# Designing a minibinder against the exposed strand of TsaE

An arginine stands out on the first strand of TsaE, a tRNA threonylcarbamoyladenosine biosynthesis protein from the Parcubacteria group. Just ahead of two phenylalanines, it offers a binder both a positive charge and a long side chain to lean against.

Target sequence: MSRFFKIQSDSGNFTRQLGRRFASLVSQRSFFREPSVVFLKGDLGSGKTTFVLGFLRYFGIKPVAASPTFVILKSYKVKSRKYKVDKIHHLDAYRLKSKKDLNVLGFDEILKNPRNIILIEWPERIKGLPARLAEAPAKRAGRHGSGVRGRILINFFHGPKENERTIVIEM

Starting 67-residue minibinder: MSLFSEDMSEEDAKALLKFLKALLLLREGSKFIAYVKEPGDPEPFKIENKEDAEEWYRRWRERRARR

This is the structural model for those sequences.
């Protein structure tokens, strides 16, 4: 049975702060062979984007508030060398038409840099995405069997009241 | 931090403890409850305050020392 953290919150500001503190946690990881990949699952308005904004703020990144309506992948260079992170890539797969769009965006190259962090909203809309991530690095690294490294799943759920959220982090 | 390892390193456990404490500190006035489910435990461990987070870490260390 997998280890998980279940967090209950009644504030959108807290969801942003959770993202900020989670970025600190992820930034301290070893960067040997694979980037850190964070899957963000949840219904519209469940807090995924708020979490991402908090995450980026930890690195001093303030994305433009106006939504670029046609951009599926946004990449941010981490300027300070004190973080062991090169770039943060935010993929919003909600409007992804096909897996081939990832190839055009250079997603395979992004996955080759172990100092990248990749935040993927709506990963379930990308057929085969989990298999691609699990298959290549684990097979090449692993005679040890535990499998995929650098992958984190976060589920966002609405609570009974409008501002309530339940956030489950699986590790 | 290993996504699929049942045997979390002490470095990862300390980082998680620090993460939980930071959230508890930043949360004054808002409801916050964390649950940590370890492999093999029948029930999640409930964390509502700093003392709970430290007790979780103490139990984790004791379990590791027995191995």
């Amino acid at each position: 049975m997998s280890r998980f953290f279940k967090i209950q919150s009644d504030s959108g500001n807290f969801t942003r702060q959770l993202g900020r503190r989670f970025a600190s946690l992820v930034s301290q990881r070893s960067f040997f062979r694979e980037p850190s990949v964070v899957f963000l699952k949840g219904d519209l308005g469940s807090g995924k984007t708020t979490f991402v904004l908090g995450f980026l703020r930890y690195f001093g990144i303030k994305p433009v508030a106006a939504s670029p309506t046609f951009v599926i992948l946004k990449s941010y260079k981490v300027k300070s060398r004190k973080y062991k992170v090169d770039k943060i890539h935010h993929l919003d797969a909600y409007r992804l038409k096909s897996k081939k769009d990832l190839n055009v965006l250079g997603f395979d190259e992004i996955l080759k840099n172990p100092r990248n962090i990749i935040l993927i909203e709506w990963p379930e809309r990308i057929k085969g995405l989990p298999a691609r991530l699990a298959e290549a690095p684990a097979k090449r690294a692993g005679r040890h069997g535990s499998g995929v490294r650098g992958r984190i799943l976060i589920n966002f759920f609405h609570g009974p009241k409008e501002n309530e959220r339940t956030i489950v982090i699986e590790m | 931090m290993s996504l699929f390892s049942e045997d979390m390193s002490e470095e990862d456990a300390k980082a998680l403890l620090k993460f939980l404490k930071a959230l508890l500190l930043l949360r004054e006035g808002s409801k916050f409850i964390a649950y940590v489910k370890e492999p093999g435990d029948p029930e999640p461990f409930k964390i509502e305050n700093k003392e709970d987070a430290e007790e979780w870490y103490r139990r984790w260390r004791e379990r590791r020392a027995r191995r």

All structures and binding changes here come from computation, not measurement.

Initially, binder I33, Y35 and K37 form backbone hydrogen bonds with target Q8, K6 and F4, while binder E38 makes a salt bridge with that arginine, R3. The binder's first helix lays F19 and L23 against the target helix around L18 and R21. Each variant is made from, and compared with, the best design so far: the baseline.

## Variant 1

E6D with R63K is predicted to be helpful. Shortening the acid at binder loop position 6 removes a faint contact with target R3, and position 63, in the second helix, stays off the interface. Binder L26 also leaves target R21. These contacts don't explain the gain, but both mutations carry forward.

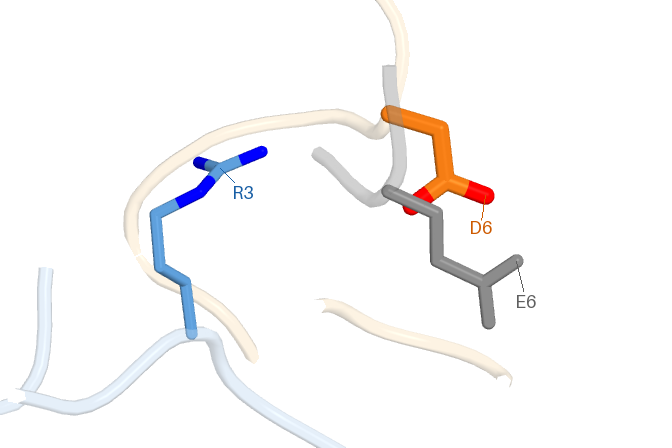
E6D near target R3, with the old side chain gray, the new one orange and the target blue. The close-ups each come from a single predicted structure, whose polar contacts are dashed; the text follows the consensus of the predictions, so the two can differ.

## Variant 2

L3F and Y35E leave predicted binding about the same. In the binder's N-terminal loop, F3 keeps target I152 and trades M171 for G150. On the binder strand, E35 retains tyrosine's backbone bond and packing with target K6, suggesting the ring is dispensable. The baseline stays.

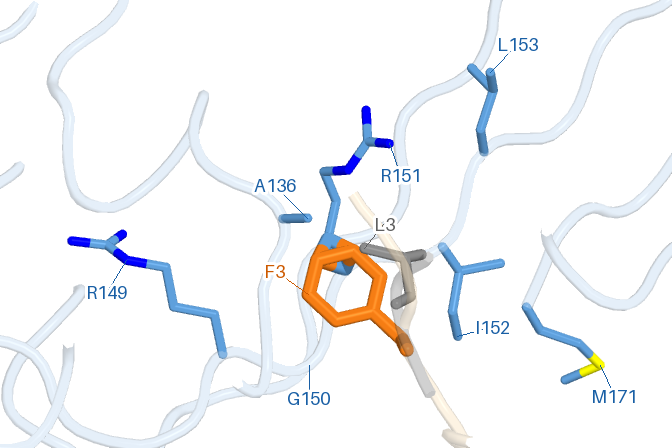
L3F beside target G150, I152 and M171.

## Variant 3

M1K, S30Y, F32M and E38H come out behind in the prediction and are dropped. The pose shifts, and H38 loses the salt bridge to target R3, a plausible cost of replacing an acid with a mostly neutral ring. Binder M32 still meets target I7 and F14, while loop positions 1 and 30 lose only marginal contacts.

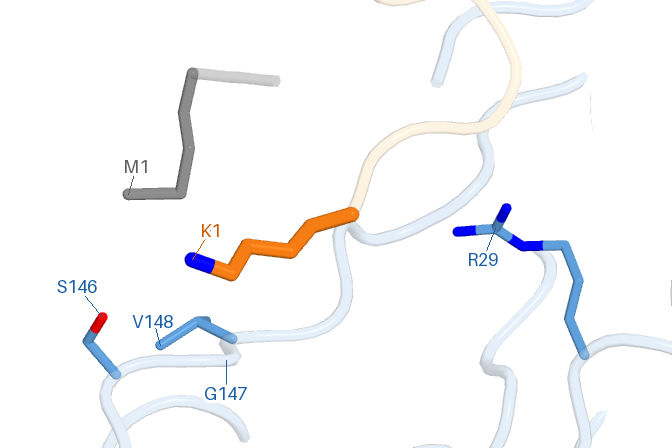
M1K near target R29 and V148, with the old binder overlaid on the new pose.

## Variant 4

With K37F and E38Y, the modelled interaction gets weaker. Binder F37 still rests against target F4 but lacks the backbone bond, and Y38 loses target R3 altogether. The binder shifts and gains packing around target F5, apparently too little to repay loosening this end of the strand. Neither mutation is kept.

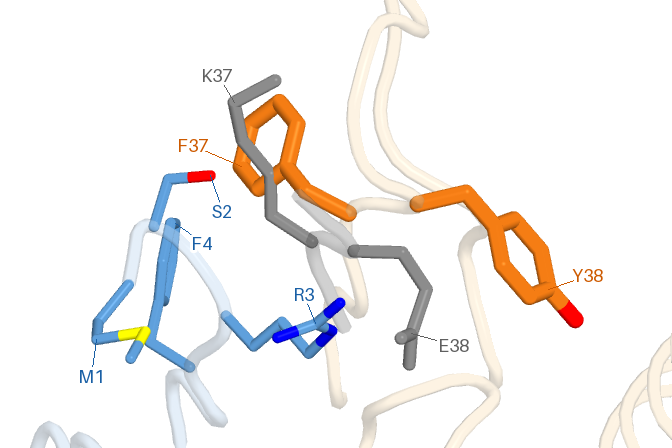
K37F and E38Y beside target M1, S2, R3 and F4.

## Variant 5

M1L, E11Q, D12S and G29M are predicted to be harmless, without displacing the baseline. In a shifted pose, binder L1 reaches target R29, helix positions 11 and 12 stop grazing target S30, and loop position 29 remains unengaged. These peripheral contacts seem to matter little.

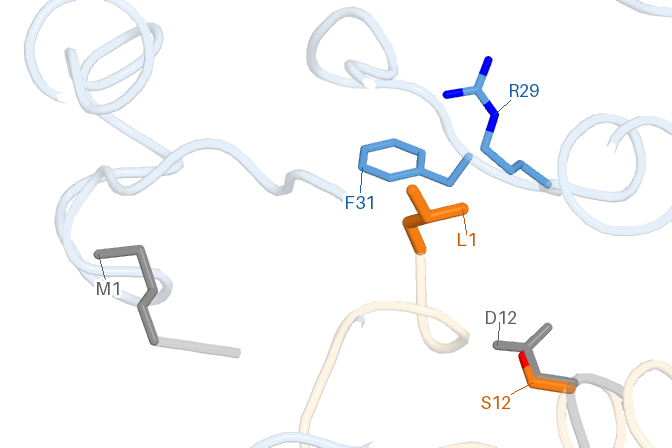
M1L and D12S near target R29 and F31, with the old binder overlaid on the new pose.

## Variant 6

L23I, F32M and E38M make a poorer predicted binder, so the baseline holds. Helix residue I23 adds target I7 to its contacts, while loop residue M32 gives it up. M38 has no charge to pair with target R3, which binder M8 also leaves. The missing salt bridge is a likely cause, though it isn't isolated.

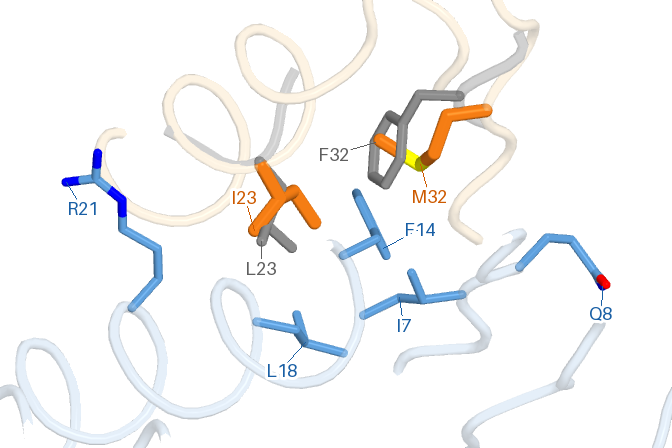
L23I and F32M among target I7, F14, L18 and R21.

## Variant 7

A22S, Y35E and K50R come out ahead in the prediction and join the baseline. Binder S22 sits against target R21 as alanine did, and L26 returns to that arginine. E35 keeps its backbone bond to target K6 but loses the packing, and R50 is off the interface. Since Y35E was part of a neutral pair earlier, the helix contact may be what helps.

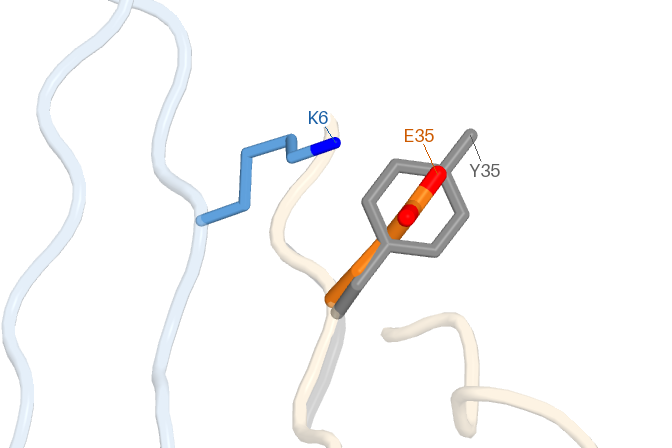
Y35E next to target K6.

## Variant 8

D7P, A34I, V36R and E38K are expected to hurt and are discarded. Binder V36 had nestled against target R3 and F5, whereas R36 holds neither, and K38 loses the salt bridge. Two new positive charges near target R3 plausibly repel it. The pose shifts and backbone bonds to target F4 and K6 disappear, although binder I34 gains target F5. Position 7 stays unengaged.

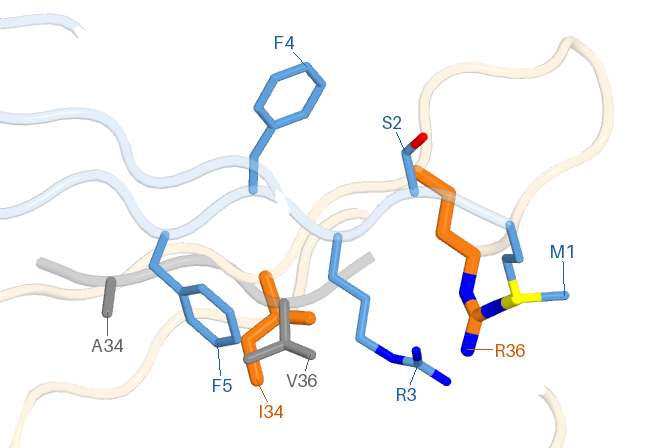
V36R and A34I near target R3, F4 and F5, with the old binder overlaid on the new pose.

## Variant 9

F4W, M8H, S9A and I33A make little predicted difference and aren't adopted. Binder H8 loses methionine's contact with target R3, while positions 4 and 9 have no lasting partner. A33 preserves the bond to target Q8, which uses the backbone and so needs no large side chain.

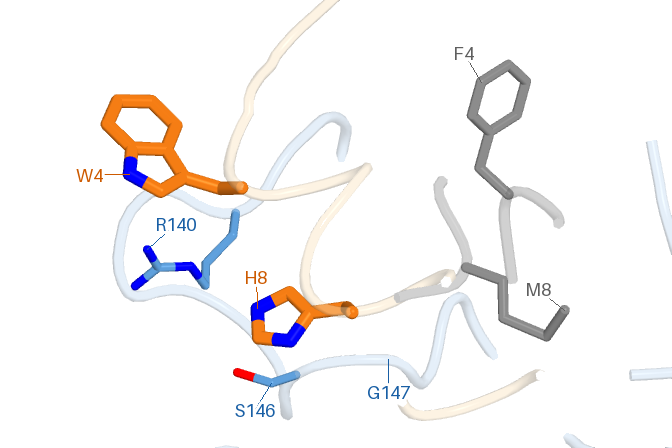
F4W and M8H near target R140, S146 and G147, with the old binder overlaid on the new pose.

## Variant 10

The modelled interaction gets stronger with L3F, R27K, E28K and I33A, which all carry forward. Just past the binder's first helix, K27 forms a salt bridge with target D10 and lies against F14, where arginine had no stable contact. Lysine suits this spot, with a charged tip for the acid and a hydrocarbon stem for the ring.

Binder F3 exchanges glancing contacts for packing against target L25 and R29, A33 settles against target Q8, and K28 stays free. Several mutations could share the credit.

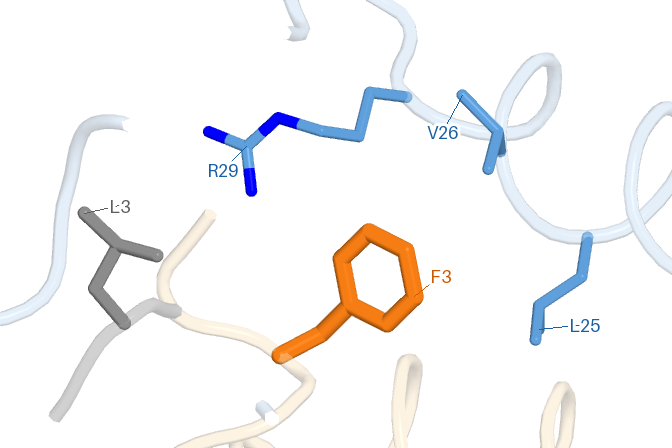
L3F beside target L25, V26 and R29, with the old binder overlaid on the new pose.

## Variant 11

S30D and E51D come out level in the prediction. Neither binder position, one in a loop and one in the second helix, engages the target before or after. The baseline is unchanged.

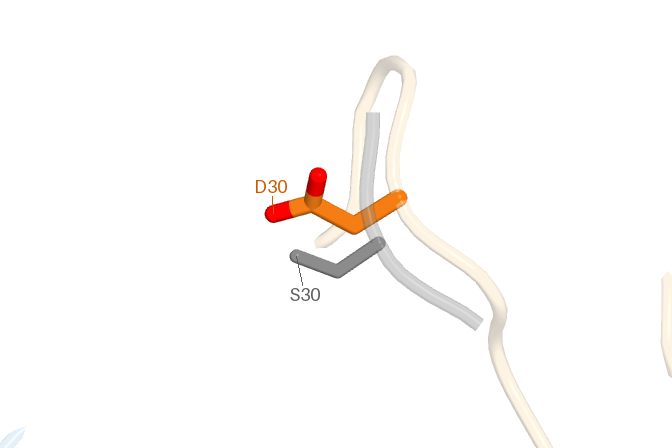
S30D, with no target residue close enough to draw.

## Variant 12

D6R, L16V, L26A and E35K are predicted to be very harmful and are rejected. The smaller helix residues reach less surface: A26 loses target F14 and Q17, and V16 loses target L25. As the pose shifts, K35 gives up its backbone bond to target K6 and meets target F4 instead, perhaps because the lysines repel. R6 loses only a light touch on target M1.

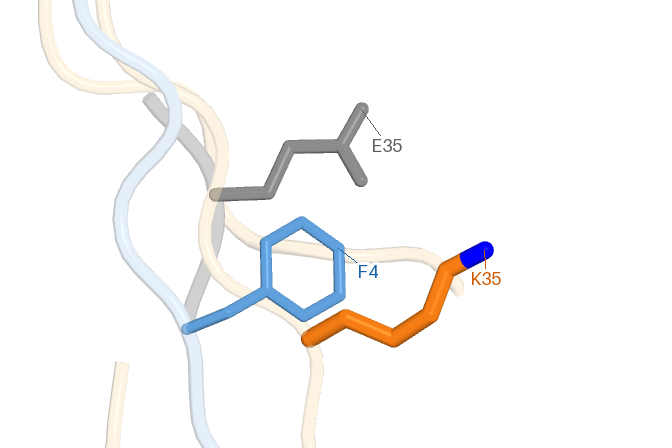
E35K near target F4, with the old binder overlaid on the new pose.

## Variant 13

L16V, K31E, E35S and R64A give a better predicted binder, which becomes the baseline. V16 again keeps target F5 and loses L25, so that mutation alone is unlikely to explain the previous drop. S35 sheds packing against target K6 but preserves the backbone bond, and binder F3 moves from target L25 to I152. Binder positions 31 and 64 stay off the target, and the contacts offer no clear reason for the gain.

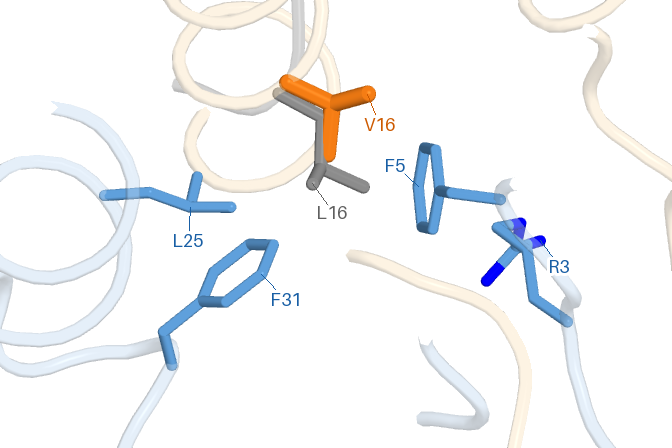
L16V among target R3, F5, L25 and F31.

## Variant 14

F3H with K37I is predicted to be harmless, though neither is kept. Binder F3 had contacted target F31, F32, I152 and M171 and bonded to the backbone of R151. H3 does none of this. However, I37 retains its backbone bond and adds packing with target F4, and the shifted pose pairs binder D7 with target R3, which may compensate.

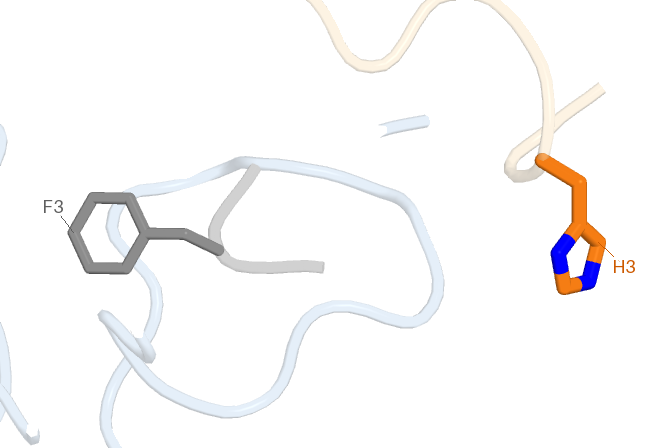
F3H, with the old binder overlaid on the new pose and no target residue near enough to draw.

## Variant 15

F19H, S22L and P39M fall far behind in the prediction and are dropped. The binder can't be placed reliably, so its new contacts are unknown. In the baseline, F19 sits among target I7, L18, R21, F22 and L25, S22 meets target R21, and P39 meets target M1 and R3. Putting polar histidine into that largely hydrophobic site at position 19 is the leading suspect.

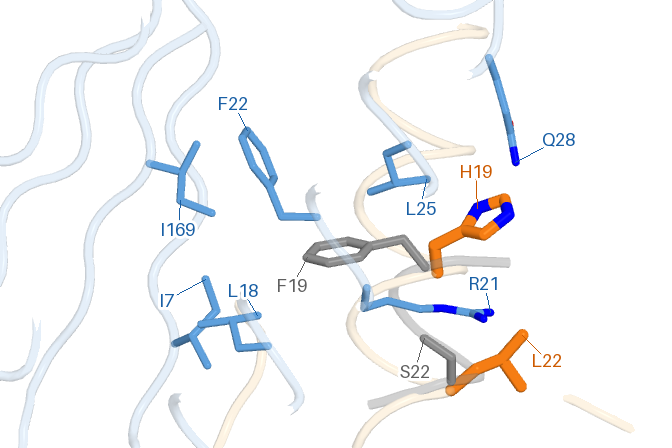
F19H and S22L with target I7, L18, R21, F22 and L25.

## Variant 16

S2W, V16L, S22L and A33N are expected to hurt, so the baseline stands. L16, L22 and N33 keep their respective target partners, F5, R21 and Q8, while W2 swaps fleeting contacts for target R149. Binder F3 loses target I152 and M171, and F19 loses target I7, suggesting that added bulk disturbs neighbouring packing.

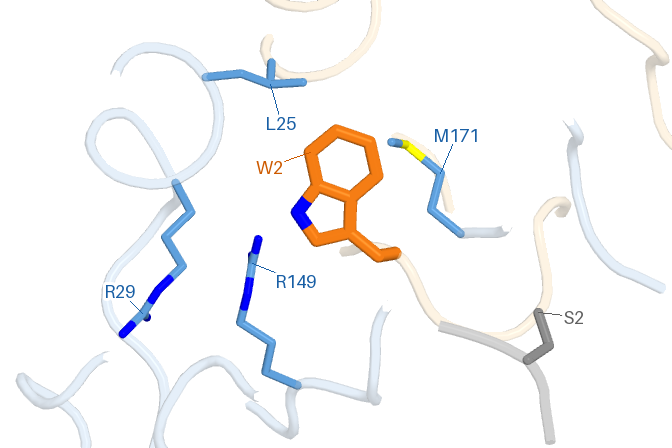
S2W near target R29, R149 and M171, with the old binder overlaid on the new pose.

## Variant 17

F3Y, S22G and E38K weaken the modelled interaction and are left behind. Y3 hydrogen-bonds to the backbone of target F31 but leaves I152 and M171. G22 only skims target R21, which binder L26 also loses, and glycine may loosen the helix. K38 replaces the salt bridge with a like charge near target R3. Any of these could contribute.

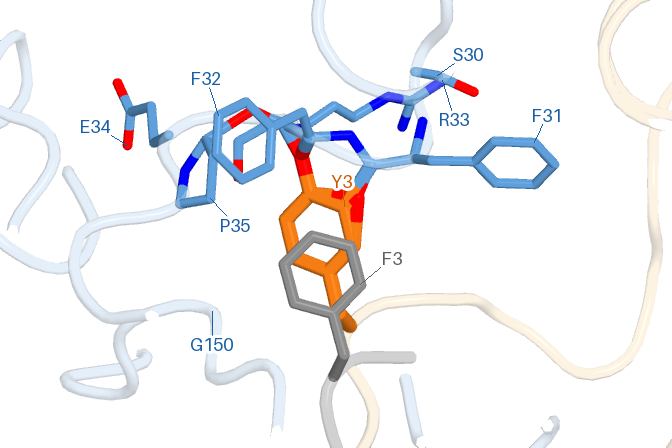
F3Y beside target F31, F32 and G150.

## Variant 18

M1L, E11V, L26R and K37R produce a much poorer predicted binder and aren't retained. R26 keeps target F14 and Q17 but loses R21, plausibly through repulsion between arginines. Binder positions 1 and 11 lose slight contacts, and F3 leaves target I152 and M171. R37 looks less suspect, since it keeps its backbone bond and adds packing with target F4.

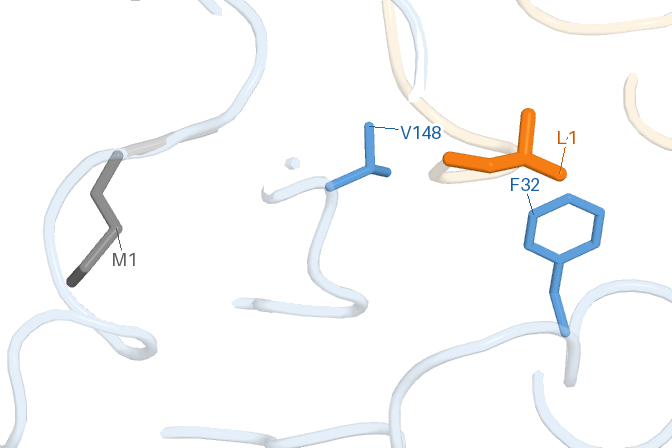
M1L near target F32 and V148, with the old binder overlaid on the new pose.

## Variant 19

With F3L, L20V, A33P and E38M, the modelled interaction gets far weaker. P33 loses the backbone bond to target Q8, consistent with proline's missing amide hydrogen and restricted geometry, and M38 loses the salt bridge to target R3. Loosening both ends of the binder strand may explain the size of the drop. L3 also retains only target M171, while V20 still meets target F5. None is kept.

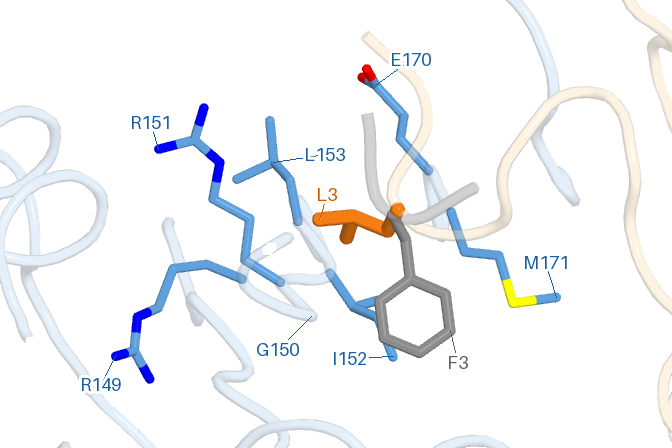
F3L beside target R151, I152 and M171.

## The resulting design

Variant 13 is the overall best, and a far better predicted binder than the start. It carries L3F, E6D, L16V, A22S, R27K, E28K, K31E, I33A, Y35S, K50R, R63K and R64A.

Final sequence: MSFFSDDMSEEDAKAVLKFLKSLLLLKKGSEFAASVKEPGDPEPFKIENREDAEEWYRRWREKAARR

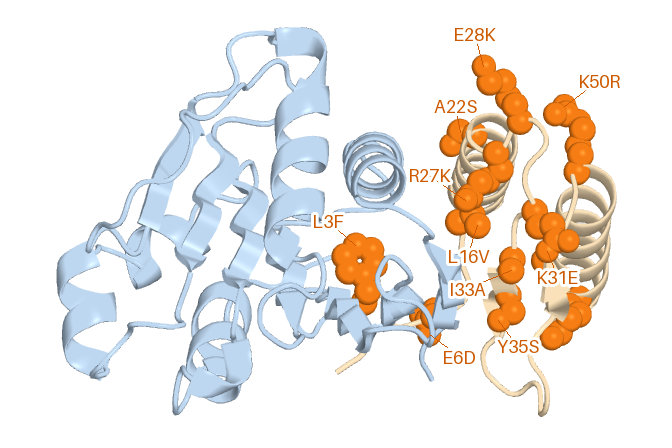
The final complex, with the target pale blue, the binder pale orange and side chains that differ from the start as orange spheres.

## What this target wants

The predictions favor backbone pairing from binder positions 33, 35 and 37 to target Q8, K6 and F4. Small side chains suffice at 33 and 35, and lysine or isoleucine fits at 37. Complementary charges flank this strand: binder K27 for target D10, and binder E38 for target R3. Every variant replacing E38 comes out behind, although each has other mutations too.

On the binder helix, they favor an aromatic F19, aliphatic residues at 16 and 20 against target F5, leucines at 23 and 26 against the target helix, and alanine or serine at 22. Binder F3 covers the hydrophobic patch around target I152 and M171, though it appears replaceable.

The mutations to avoid, as inferred from these combined changes, are histidine at 19, leucine or glycine at 22, alanine or arginine at 26, proline at 33, and positive charges at 35, 36 or 38, which face the target's own K6 and R3.